Student: How does an antibody grip a surface where charged side chains, mostly basic, sit among exposed hydrophobic ones? The target is an AlpA family phage regulatory protein from Bradyrhizobium.

Target: MIEASEHVEDELAKSASTKSGPRRMLNEAQVLAIVPVSPVTLWRMEKTGRFPRGSVITPNRKVWFEDEVIAWQNEINGRARGRPNHPSGSKS

Starting Fv: VH: QVQLVQSGAEVKKPGASVKVSCKASGYTFTDFYLNWVRQAPGQGLEWIGVIDPLTGTTWLDQKFKDRVTITVDKSTSTAYMELSSLRSEDTAVYYCARGSEENGTMAYWGQGTLVTVSS VL: EIVLTQSPATLSLSPGERATLSCRASESLLLLGENELNWFQQKPGQPPKLLIHAASTLASGVPSRFSGSGSGTDFTLTISSLEPEDFAVYFCQQDLKNPLTFGGGTKVEIK

In silico complex, binder last:
């Protein structure tokens, strides 16, 4: 996933620079390129509140807002440094 | 009641292809991933890949990516796994499996399809 | 690829005895407070049956004599008192990362 990770980083940087515009959406493959887990683990994280909820926007398409994925990455980074951002509510 | 009913046993020669079907019923077909798993006689379990029936997106074990195609037909609630360039070591029971409602772990399994590859 | 190593390969026991089955992962399966490790039971001629998910949570309909424990890389399935129907092969399975992988299995057989 190194190649996909580099492409995602470019898209995230671009998204950060255009916050006031339309919100960029990511499909399932794009999310899994930047969150290196199995599809079922991503689904499980979503269902249990450990990842932003996706939206089915057409009968064939599920998307996530890129800004919410970025916010989640920042939250995980804070938790990884041993600082309790969400100590109890995300575990139940 | 969730059911996964697979196509019948197949006997193939080396170099041929096989297409196994998995007809789903008792639930909304597009709401759950469908996995394909195989088991050679007397051996352990080997994951082949998974499809999101909503989007058609697949993820395959790299060892199969050039030989396996996983597809769905939403109108019939049926998934398919096609394995090409068959070899004797592909002799196995092939299963489709759906995740549980609770956490997506493979809780519902088809009955299995024996594919025998022999000359 | 995450490798799961199960031991012992065969466990020969009598009904009523306690069975302890080990699964060791080549890397940690702990993600955001949850271990992505499952246990399956398989009898000859049948598909696998889910017993435990998330290392320690019993699947619906599974008898309470089954329990799972462990975290990170070391996991255990325990059957507190073997019943005749418990003689089968048991597989651990990780679904943290693709490809999903299974352990080689532990056969629990009647002594």
């Amino acid at each position: 996933m190194i190649e996909a990770s580099e492409h995602v980083e470019d898209e995230l940087a671009k998204s950060a620079s255009t916050k006031s515009g339309p919100r960029r959406m990511l499909n399932e493959a794009q999310v899994l390129a930047i969150v290196p887990v199995s599809p079922v683990t991503l689904w499980r994280m979503e269902k249990t509140g450990r990842f932003p909820r996706g939206s089915v926007i057409t009968p064939n398409r599920k998307v996530w807002f890129e800004d919410e994925v970025i916010a989640w990455q920042n939250e995980i980074n804070g938790r990884a440094r041993g600082r309790p951002n969400h100590p109890s509510g995300s575990k139940s | 009641q969730v059911q996964l009913v697979q196509s019948g046993a197949e006997v193939k020669k080396p170099g041929a292809s096989v297409k196994v079907s998995c007809k789903a019923s008792g639930y909304t077909f597009t709401d759950f991933y469908l996995n394909w798993v195989r088991q050679a006689p007397g051996q352990g379990l080997e994951w082949i890949g998974v499809i999101d029936p909503l989007t058609g997106t697949t993820w395959l074990d790299q060892k199969f990516k050039d030989r396996v195609t996983i597809t769905v037909d939403k109108s019939t609630s049926t998934a398919y796994m096609e394995l090409s360039s068959l070899r004797s070591e592909d002799t196995a029971v092939y299963y489709c499996a759906r995740g549980s409602e609770e956490n997506g772990t493979m809780a519902y399994w088809g009955q299995g399809t024996l594919v025998t590859v022999s000359s | 690829e995450i490798v799961l190593t199960q031991s012992p390969a065969t466990l020969s026991l009598s009904p009523g005895e306690r069975a302890t089955l080990s699964c060791r992962a080549s890397e940690s399966l702990l993600l955001l407070g949850e271990n992505e490790l499952n246990w399956f039971q398989q009898k000859p001629g049948q598909p696998p049956k889910l017993l435990i998910h998330a290392a320690s949570t019993l699947a619906s309909g599974v008898p309470s004599r089954f329990s799972g424990s462990g975290s990170g890389t070391d996991f255990t399935l325990t059957i507190s008192s073997l019943e005749p129907e418990d003689f089968a092969v048991y597989f651990c399975q990780q679904d943290l990362k693709n490809p999903l992988t299974f352990g080689g299995g532990t056969k629990v057989e009647i002594k």

Tutor: It has to cover the greasy patches without leaving charges stranded. All structures and outcomes here are computed predictions, not measurements. Numbering is sequential along each chain; H: and L: mark the antibody's heavy and light chains, and unprefixed residues are the target's. Each design modifies the parent, the best so far.

Student: Do H:asparagine 103 to aspartate, H:threonine 105 to aspartate, L:glutamate 34 to lysine and L:glutamate 36 to leucine together weaken or strengthen binding?

Tutor: They weaken predicted binding, so the parent stays. The CDR-L1 glutamates give up their salt bridges, L:Glu34 with Arg50 and L:Glu36 with Arg44, and L:Asp95 loses its bridge to Arg44 too. Neither new CDR-H3 aspartate replaces them, which probably leaves the arginines poorly compensated.

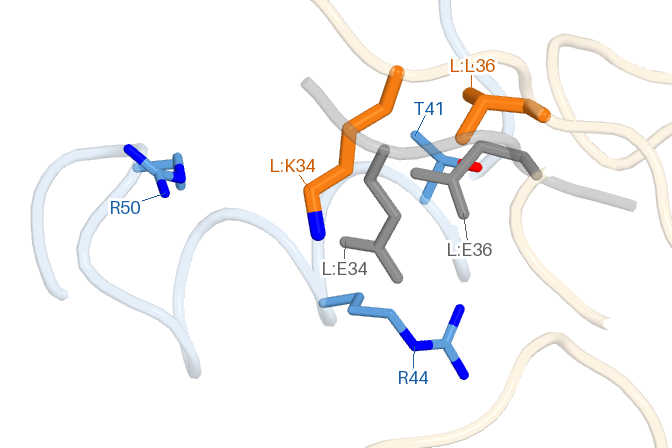
L:glutamate 36 to leucine and L:glutamate 34 to lysine near Thr41, Arg44 and Arg50, with old side chains gray, new ones orange and target residues blue. The close-ups each come from a single predicted structure, whose polar contacts are dashed; the discussion ignores those that don't recur across predictions.

Student: I wonder whether H:aspartate 52 to lysine with L:leucine 31 to serine makes a weaker binder.

Tutor: Yes, weaker in the prediction, and it is dropped. In CDR-H2, H:Lys52 turns a like-charge encounter with Glu28 into a salt bridge, while L:Ser31 keeps the backbone hydrogen bond to Arg50. But H:Leu54 leaves Val56 and H:Thr55 releases Glu28, perhaps because the longer lysine displaces its loop.

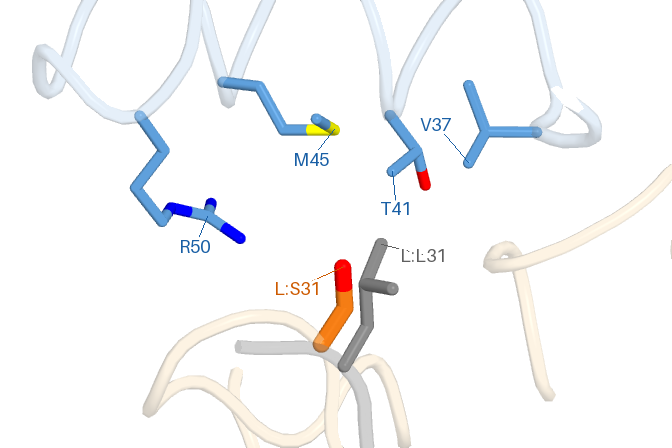
L:leucine 31 to serine near Val37, Thr41, Met45 and Arg50.

Student: Could you say whether H:aspartate 52 to asparagine alone weakens or strengthens the grip?

Tutor: It strengthens the modelled grip and gives a new parent. H:Asn52 hydrogen-bonds to Glu28, although H:Thr55 stops doing so. An amide of nearly the same size offers a donor in place of a negative charge, presumably relieving repulsion.

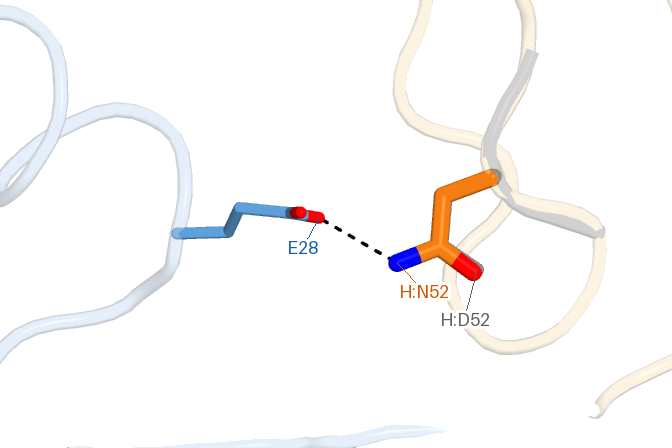
H:aspartate 52 to asparagine beside Glu28.

Student: Categorise this set by its effect on affinity: H:leucine 54 to tyrosine, H:threonine 55 to asparagine, L:glutamate 36 to threonine and L:asparagine 98 to phenylalanine.

Tutor: Strongly affinity-reducing, as predicted; the parent stands. The complex cannot be placed reliably, so the new contacts are unknown. The substitutions alter side chains that meet Val56, Arg44 and Ser38, and none can be singled out.

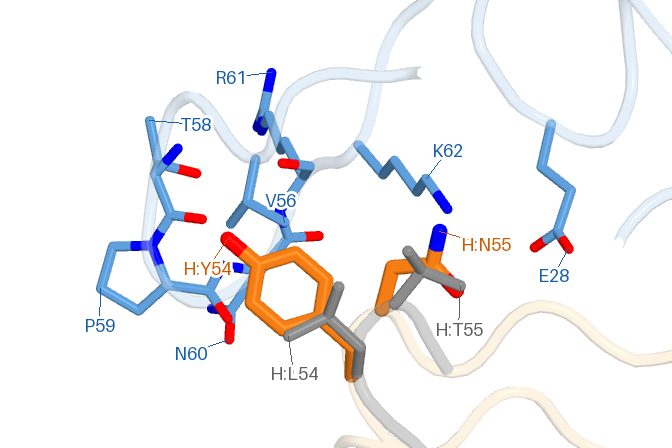
H:leucine 54 to tyrosine and H:threonine 55 to asparagine, overlaid on the parent's pose near Glu28, Val56 and Asn60.

Student: Does H:tyrosine 33 to tryptophan weaken or strengthen binding?

Tutor: It greatly weakens computed binding and is discarded. Both rings in this CDR-H1 position lie against Pro39, Val40 and Trp43, but only tyrosine also touches and hydrogen-bonds to Glu28. H:Leu54 shifts from Val56 to Pro59 as well. The hydroxyl and smaller ring probably fit this half-polar spot better.

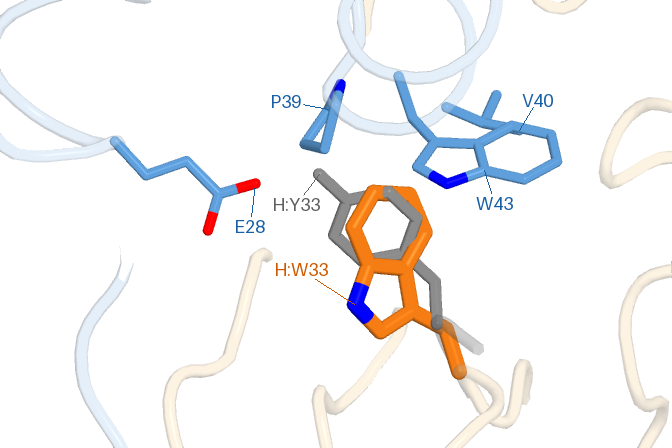
H:tyrosine 33 to tryptophan among Glu28, Pro39, Val40 and Trp43.

Student: Is the binder weaker with H:asparagine 52 to phenylalanine, H:glutamate 101 to isoleucine, H:glycine 104 to asparagine and L:leucine 100 to histidine?

Tutor: Yes, predicted to be far weaker, so we keep the parent. H:Asn104 reaches Trp43, L:His100 reaches Val40 and the H:Ile101 backbone bonds to Lys47. However, H:Phe52 has no donor for Glu28, and H:Tyr33 loses its packing there, which may outweigh those gains.

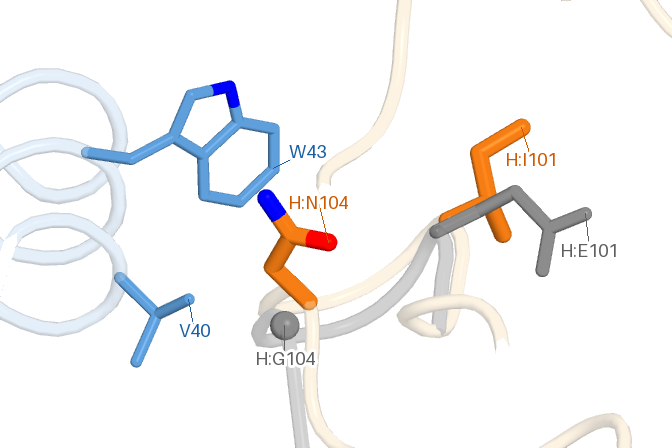
H:glycine 104 to asparagine and H:glutamate 101 to isoleucine, with Val40 and Trp43.

Student: What happens to the grip with L:aspartate 95 to alanine and L:asparagine 98 to tryptophan?

Tutor: The predicted grip weakens sharply, and neither is kept. No dependable binding arrangement emerges. In the parent's CDR-L3, L:Asp95 pairs with Arg44 and L:Asn98 rests against Ser38, so lost charge, added bulk or both could be responsible.

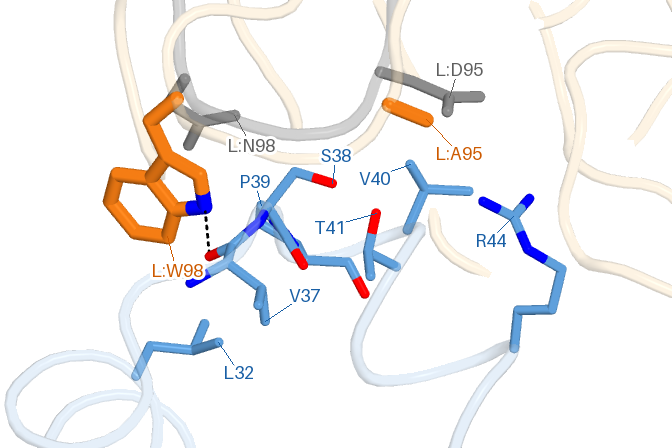
L:aspartate 95 to alanine and L:asparagine 98 to tryptophan near Ser38, Val40 and Arg44.

Student: Categorise H:threonine 57 to leucine with L:leucine 31 to phenylalanine.

Tutor: Affinity-enhancing in the model, and this becomes the parent. L:Leu31 only grazes Val37 and Met45, whereas phenylalanine settles against both. H:Leu57 stays at the margin, near Glu28 and Ala29. Better coverage of a hydrophobic patch is the likelier explanation, though neither substitution is tried alone.

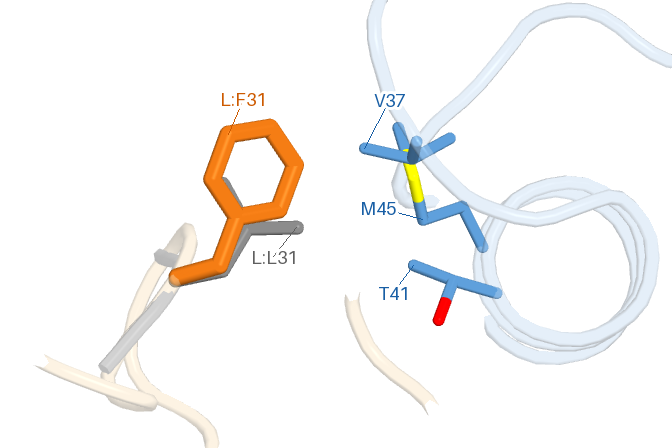
L:leucine 31 to phenylalanine near Val37, Thr41 and Met45.

Student: Do H:proline 53 to alanine, H:threonine 105 to alanine, L:glutamate 34 to phenylalanine and L:leucine 37 to phenylalanine weaken or strengthen binding?

Tutor: They strengthen predicted binding, and all carry forward. L:Phe34 trades a salt bridge for packing against Arg50, whose flat, charged group suits an aromatic face. Meanwhile L:Glu36 bridges Arg50 as well as Arg44, and touches Thr41. Arg50 thus keeps an acidic partner, which may explain the gain. The other substituted residues make little or no contact, but could shape the loops.

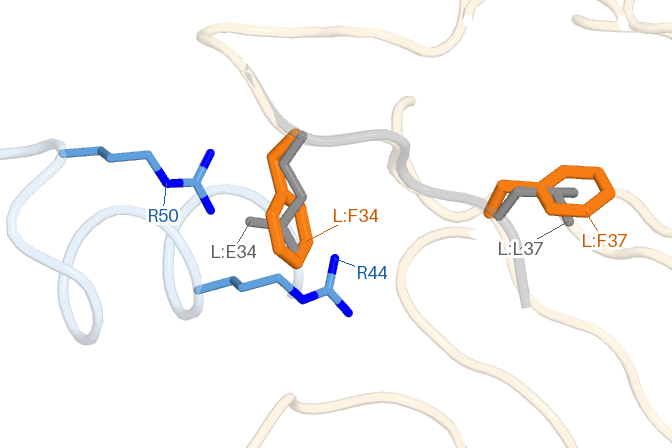
L:glutamate 34 to phenylalanine and L:leucine 37 to phenylalanine, with Arg44 and Arg50.

Student: I wonder whether H:serine 100 to aspartate makes a weaker binder.

Tutor: Not weaker, just about equivalent in the prediction, so the parent remains. Either CDR-H3 residue merely brushes Trp43, and the new charge finds no partner. The framework hydrogen bond from H:Lys74 to Asn60 disappears without evident cost.

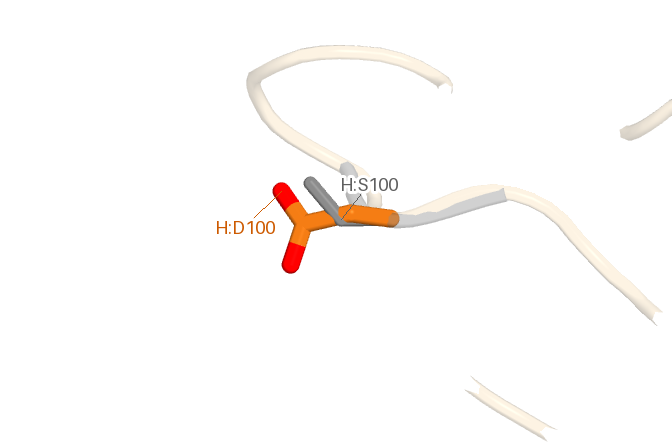
H:serine 100 to aspartate, with no target residue near enough to draw.

Student: Could you say whether L:phenylalanine 31 to methionine with L:glutamate 36 to tryptophan weakens or strengthens the grip?

Tutor: It weakens the computed grip greatly and is set aside. The model cannot settle on a complex. The pair removes both the ring against Val37 and Met45 and the acid shared by Arg44 and Arg50, so either loss might matter.

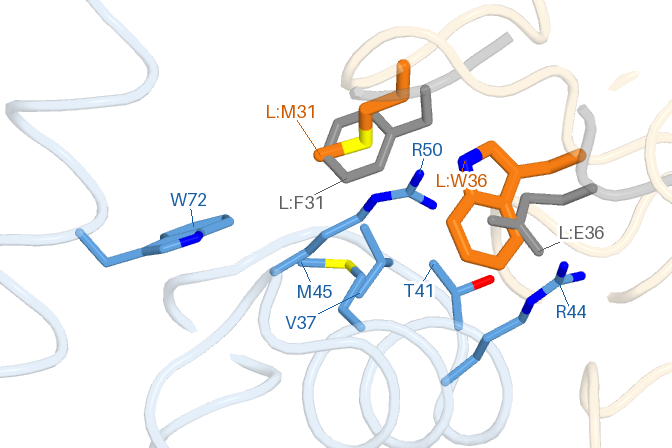
L:glutamate 36 to tryptophan and L:phenylalanine 31 to methionine near Val37, Arg44, Met45 and Arg50.

Student: Categorise H:glycine 104 to glutamine with L:aspartate 95 to tryptophan.

Tutor: Predicted to be strongly affinity-reducing; the parent holds. L:Trp95 keeps the backbone hydrogen bonds to Ser38 and Thr41, but lies against Arg44 without balancing its charge. H:Gln104 presses on Val40 and Trp43, while H:Tyr33 loses its bond to the Pro39 backbone. Crowding may compound the missing salt bridge.

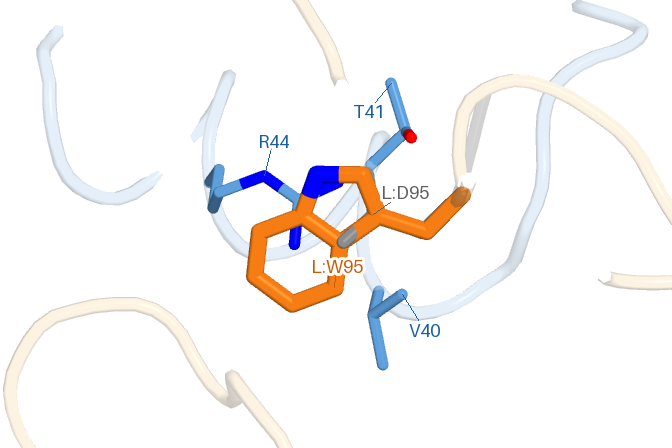
L:aspartate 95 to tryptophan near Val40, Thr41 and Arg44.

Student: Does L:lysine 97 to isoleucine weaken or strengthen binding?

Tutor: Neither; predicted binding is steady, and the substitution is not adopted. Both CDR-L3 side chains only skim Pro36 and Ser38, apparently too lightly for their chemistry to matter.

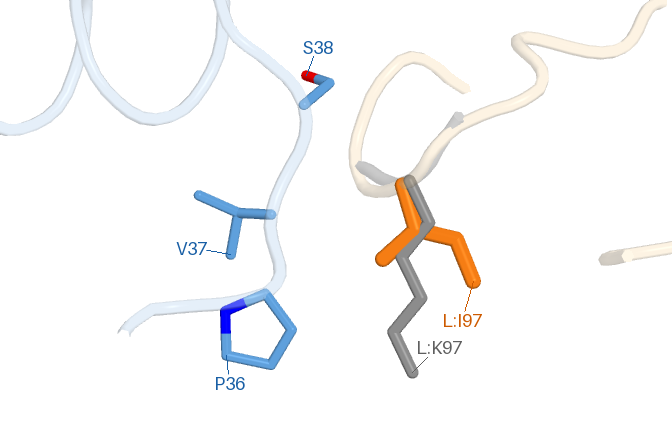
L:lysine 97 to isoleucine near Pro36, Val37 and Ser38.

Student: Is the binder weaker with L:leucine 30 to glutamate, L:glutamate 36 to alanine, L:aspartate 95 to serine and L:asparagine 98 to threonine?

Tutor: Yes, weaker as modelled, leaving the parent in place. The salt bridges to Arg44 and Arg50 vanish, and L:Phe34 comes off Arg50. L:Thr98 adds contact with Pro39 and L:His53 hydrogen-bonds to Arg44, but these seem poor compensation. The new acid, L:Glu30, makes no lasting contact.

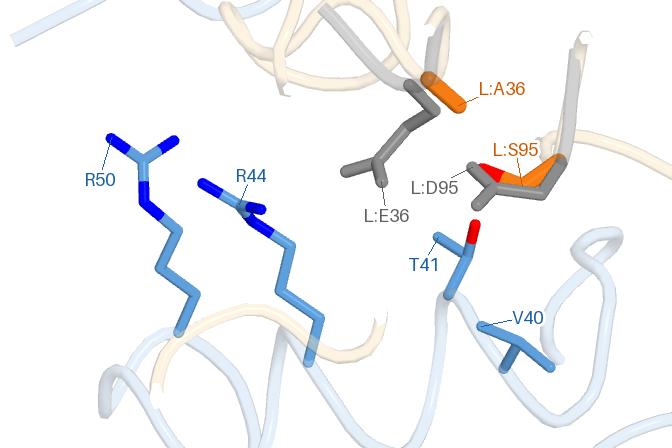
L:aspartate 95 to serine and L:glutamate 36 to alanine near Thr41, Arg44 and Arg50.

Student: How does the grip fare with H:tyrosine 33 to arginine, H:asparagine 52 to arginine, L:phenylalanine 31 to methionine and L:leucine 96 to valine?

Tutor: It is predicted to weaken greatly, so these are dropped. H:Arg52 forms a salt bridge with Glu28, L:Met31 still covers Val37 and Met45, and L:Val96 keeps the backbone bond to Ser38. H:Arg33, though, retains only packing against Pro39. Losing tyrosine's hydrogen bonds and its contact with Trp43 is the likeliest cost.

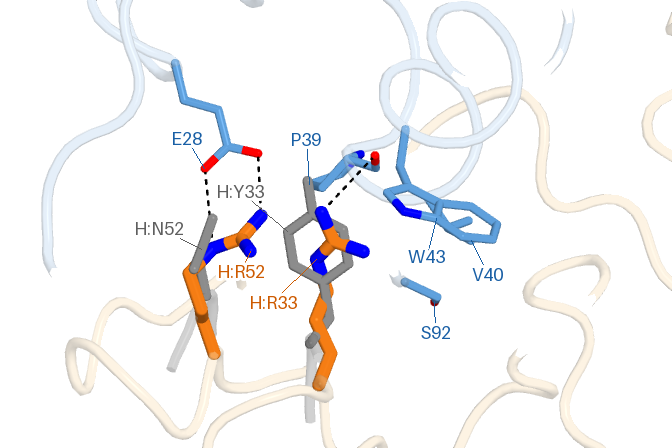
H:tyrosine 33 to arginine and H:asparagine 52 to arginine near Glu28, Pro39 and Trp43.

Student: Which design is best overall?

Tutor: The one combining H:Asn52, H:Ala53, H:Leu57, H:Ala105, L:Phe31, L:Phe34 and L:Phe37. It is predicted to bind far better than the start, with a confidently modelled interface.

Final Fv: VH: QVQLVQSGAEVKKPGASVKVSCKASGYTFTDFYLNWVRQAPGQGLEWIGVINALTGLTWLDQKFKDRVTITVDKSTSTAYMELSSLRSEDTAVYYCARGSEENGAMAYWGQGTLVTVSS VL: EIVLTQSPATLSLSPGERATLSCRASESLLFLGFNEFNWFQQKPGQPPKLLIHAASTLASGVPSRFSGSGSGTDFTLTISSLEPEDFAVYFCQQDLKNPLTFGGGTKVEIK

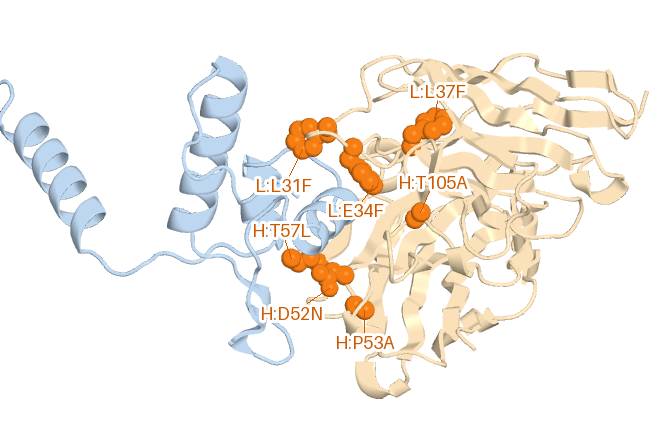
The final complex, with the target pale blue, the binder pale orange and side chains differing from the start as orange spheres.

Student: So what does this target want from a binder?

Tutor: Around Glu28, the predictions favor neutral hydrogen-bond donors: the compact H:Asn52, and H:Tyr33, whose ring also meets Pro39 and Trp43. For Arg44 and Arg50, they favor acids at L:Glu36 and L:Asp95; every design removing either fares worse, though always alongside other substitutions. Aromatic rings appear to suit Val37 and Met45, through L:Phe31, and Arg50, through L:Phe34, while an acid remains nearby. H:Trp59 against Leu32 and Pro39, H:Leu54 against Val56, L:Leu32 against Ile76 and the CDR-L3 backbone bonds to Ser38 and Thr41 support the modelled interface.

The predictions argue against an acid facing Glu28, replacing H:Tyr33, or stripping the arginines of their acidic partners. Less firmly, they discourage long or bulky side chains in place of H:Asn52, H:Gly104 or L:Asn98, even when a new salt bridge or extra packing results.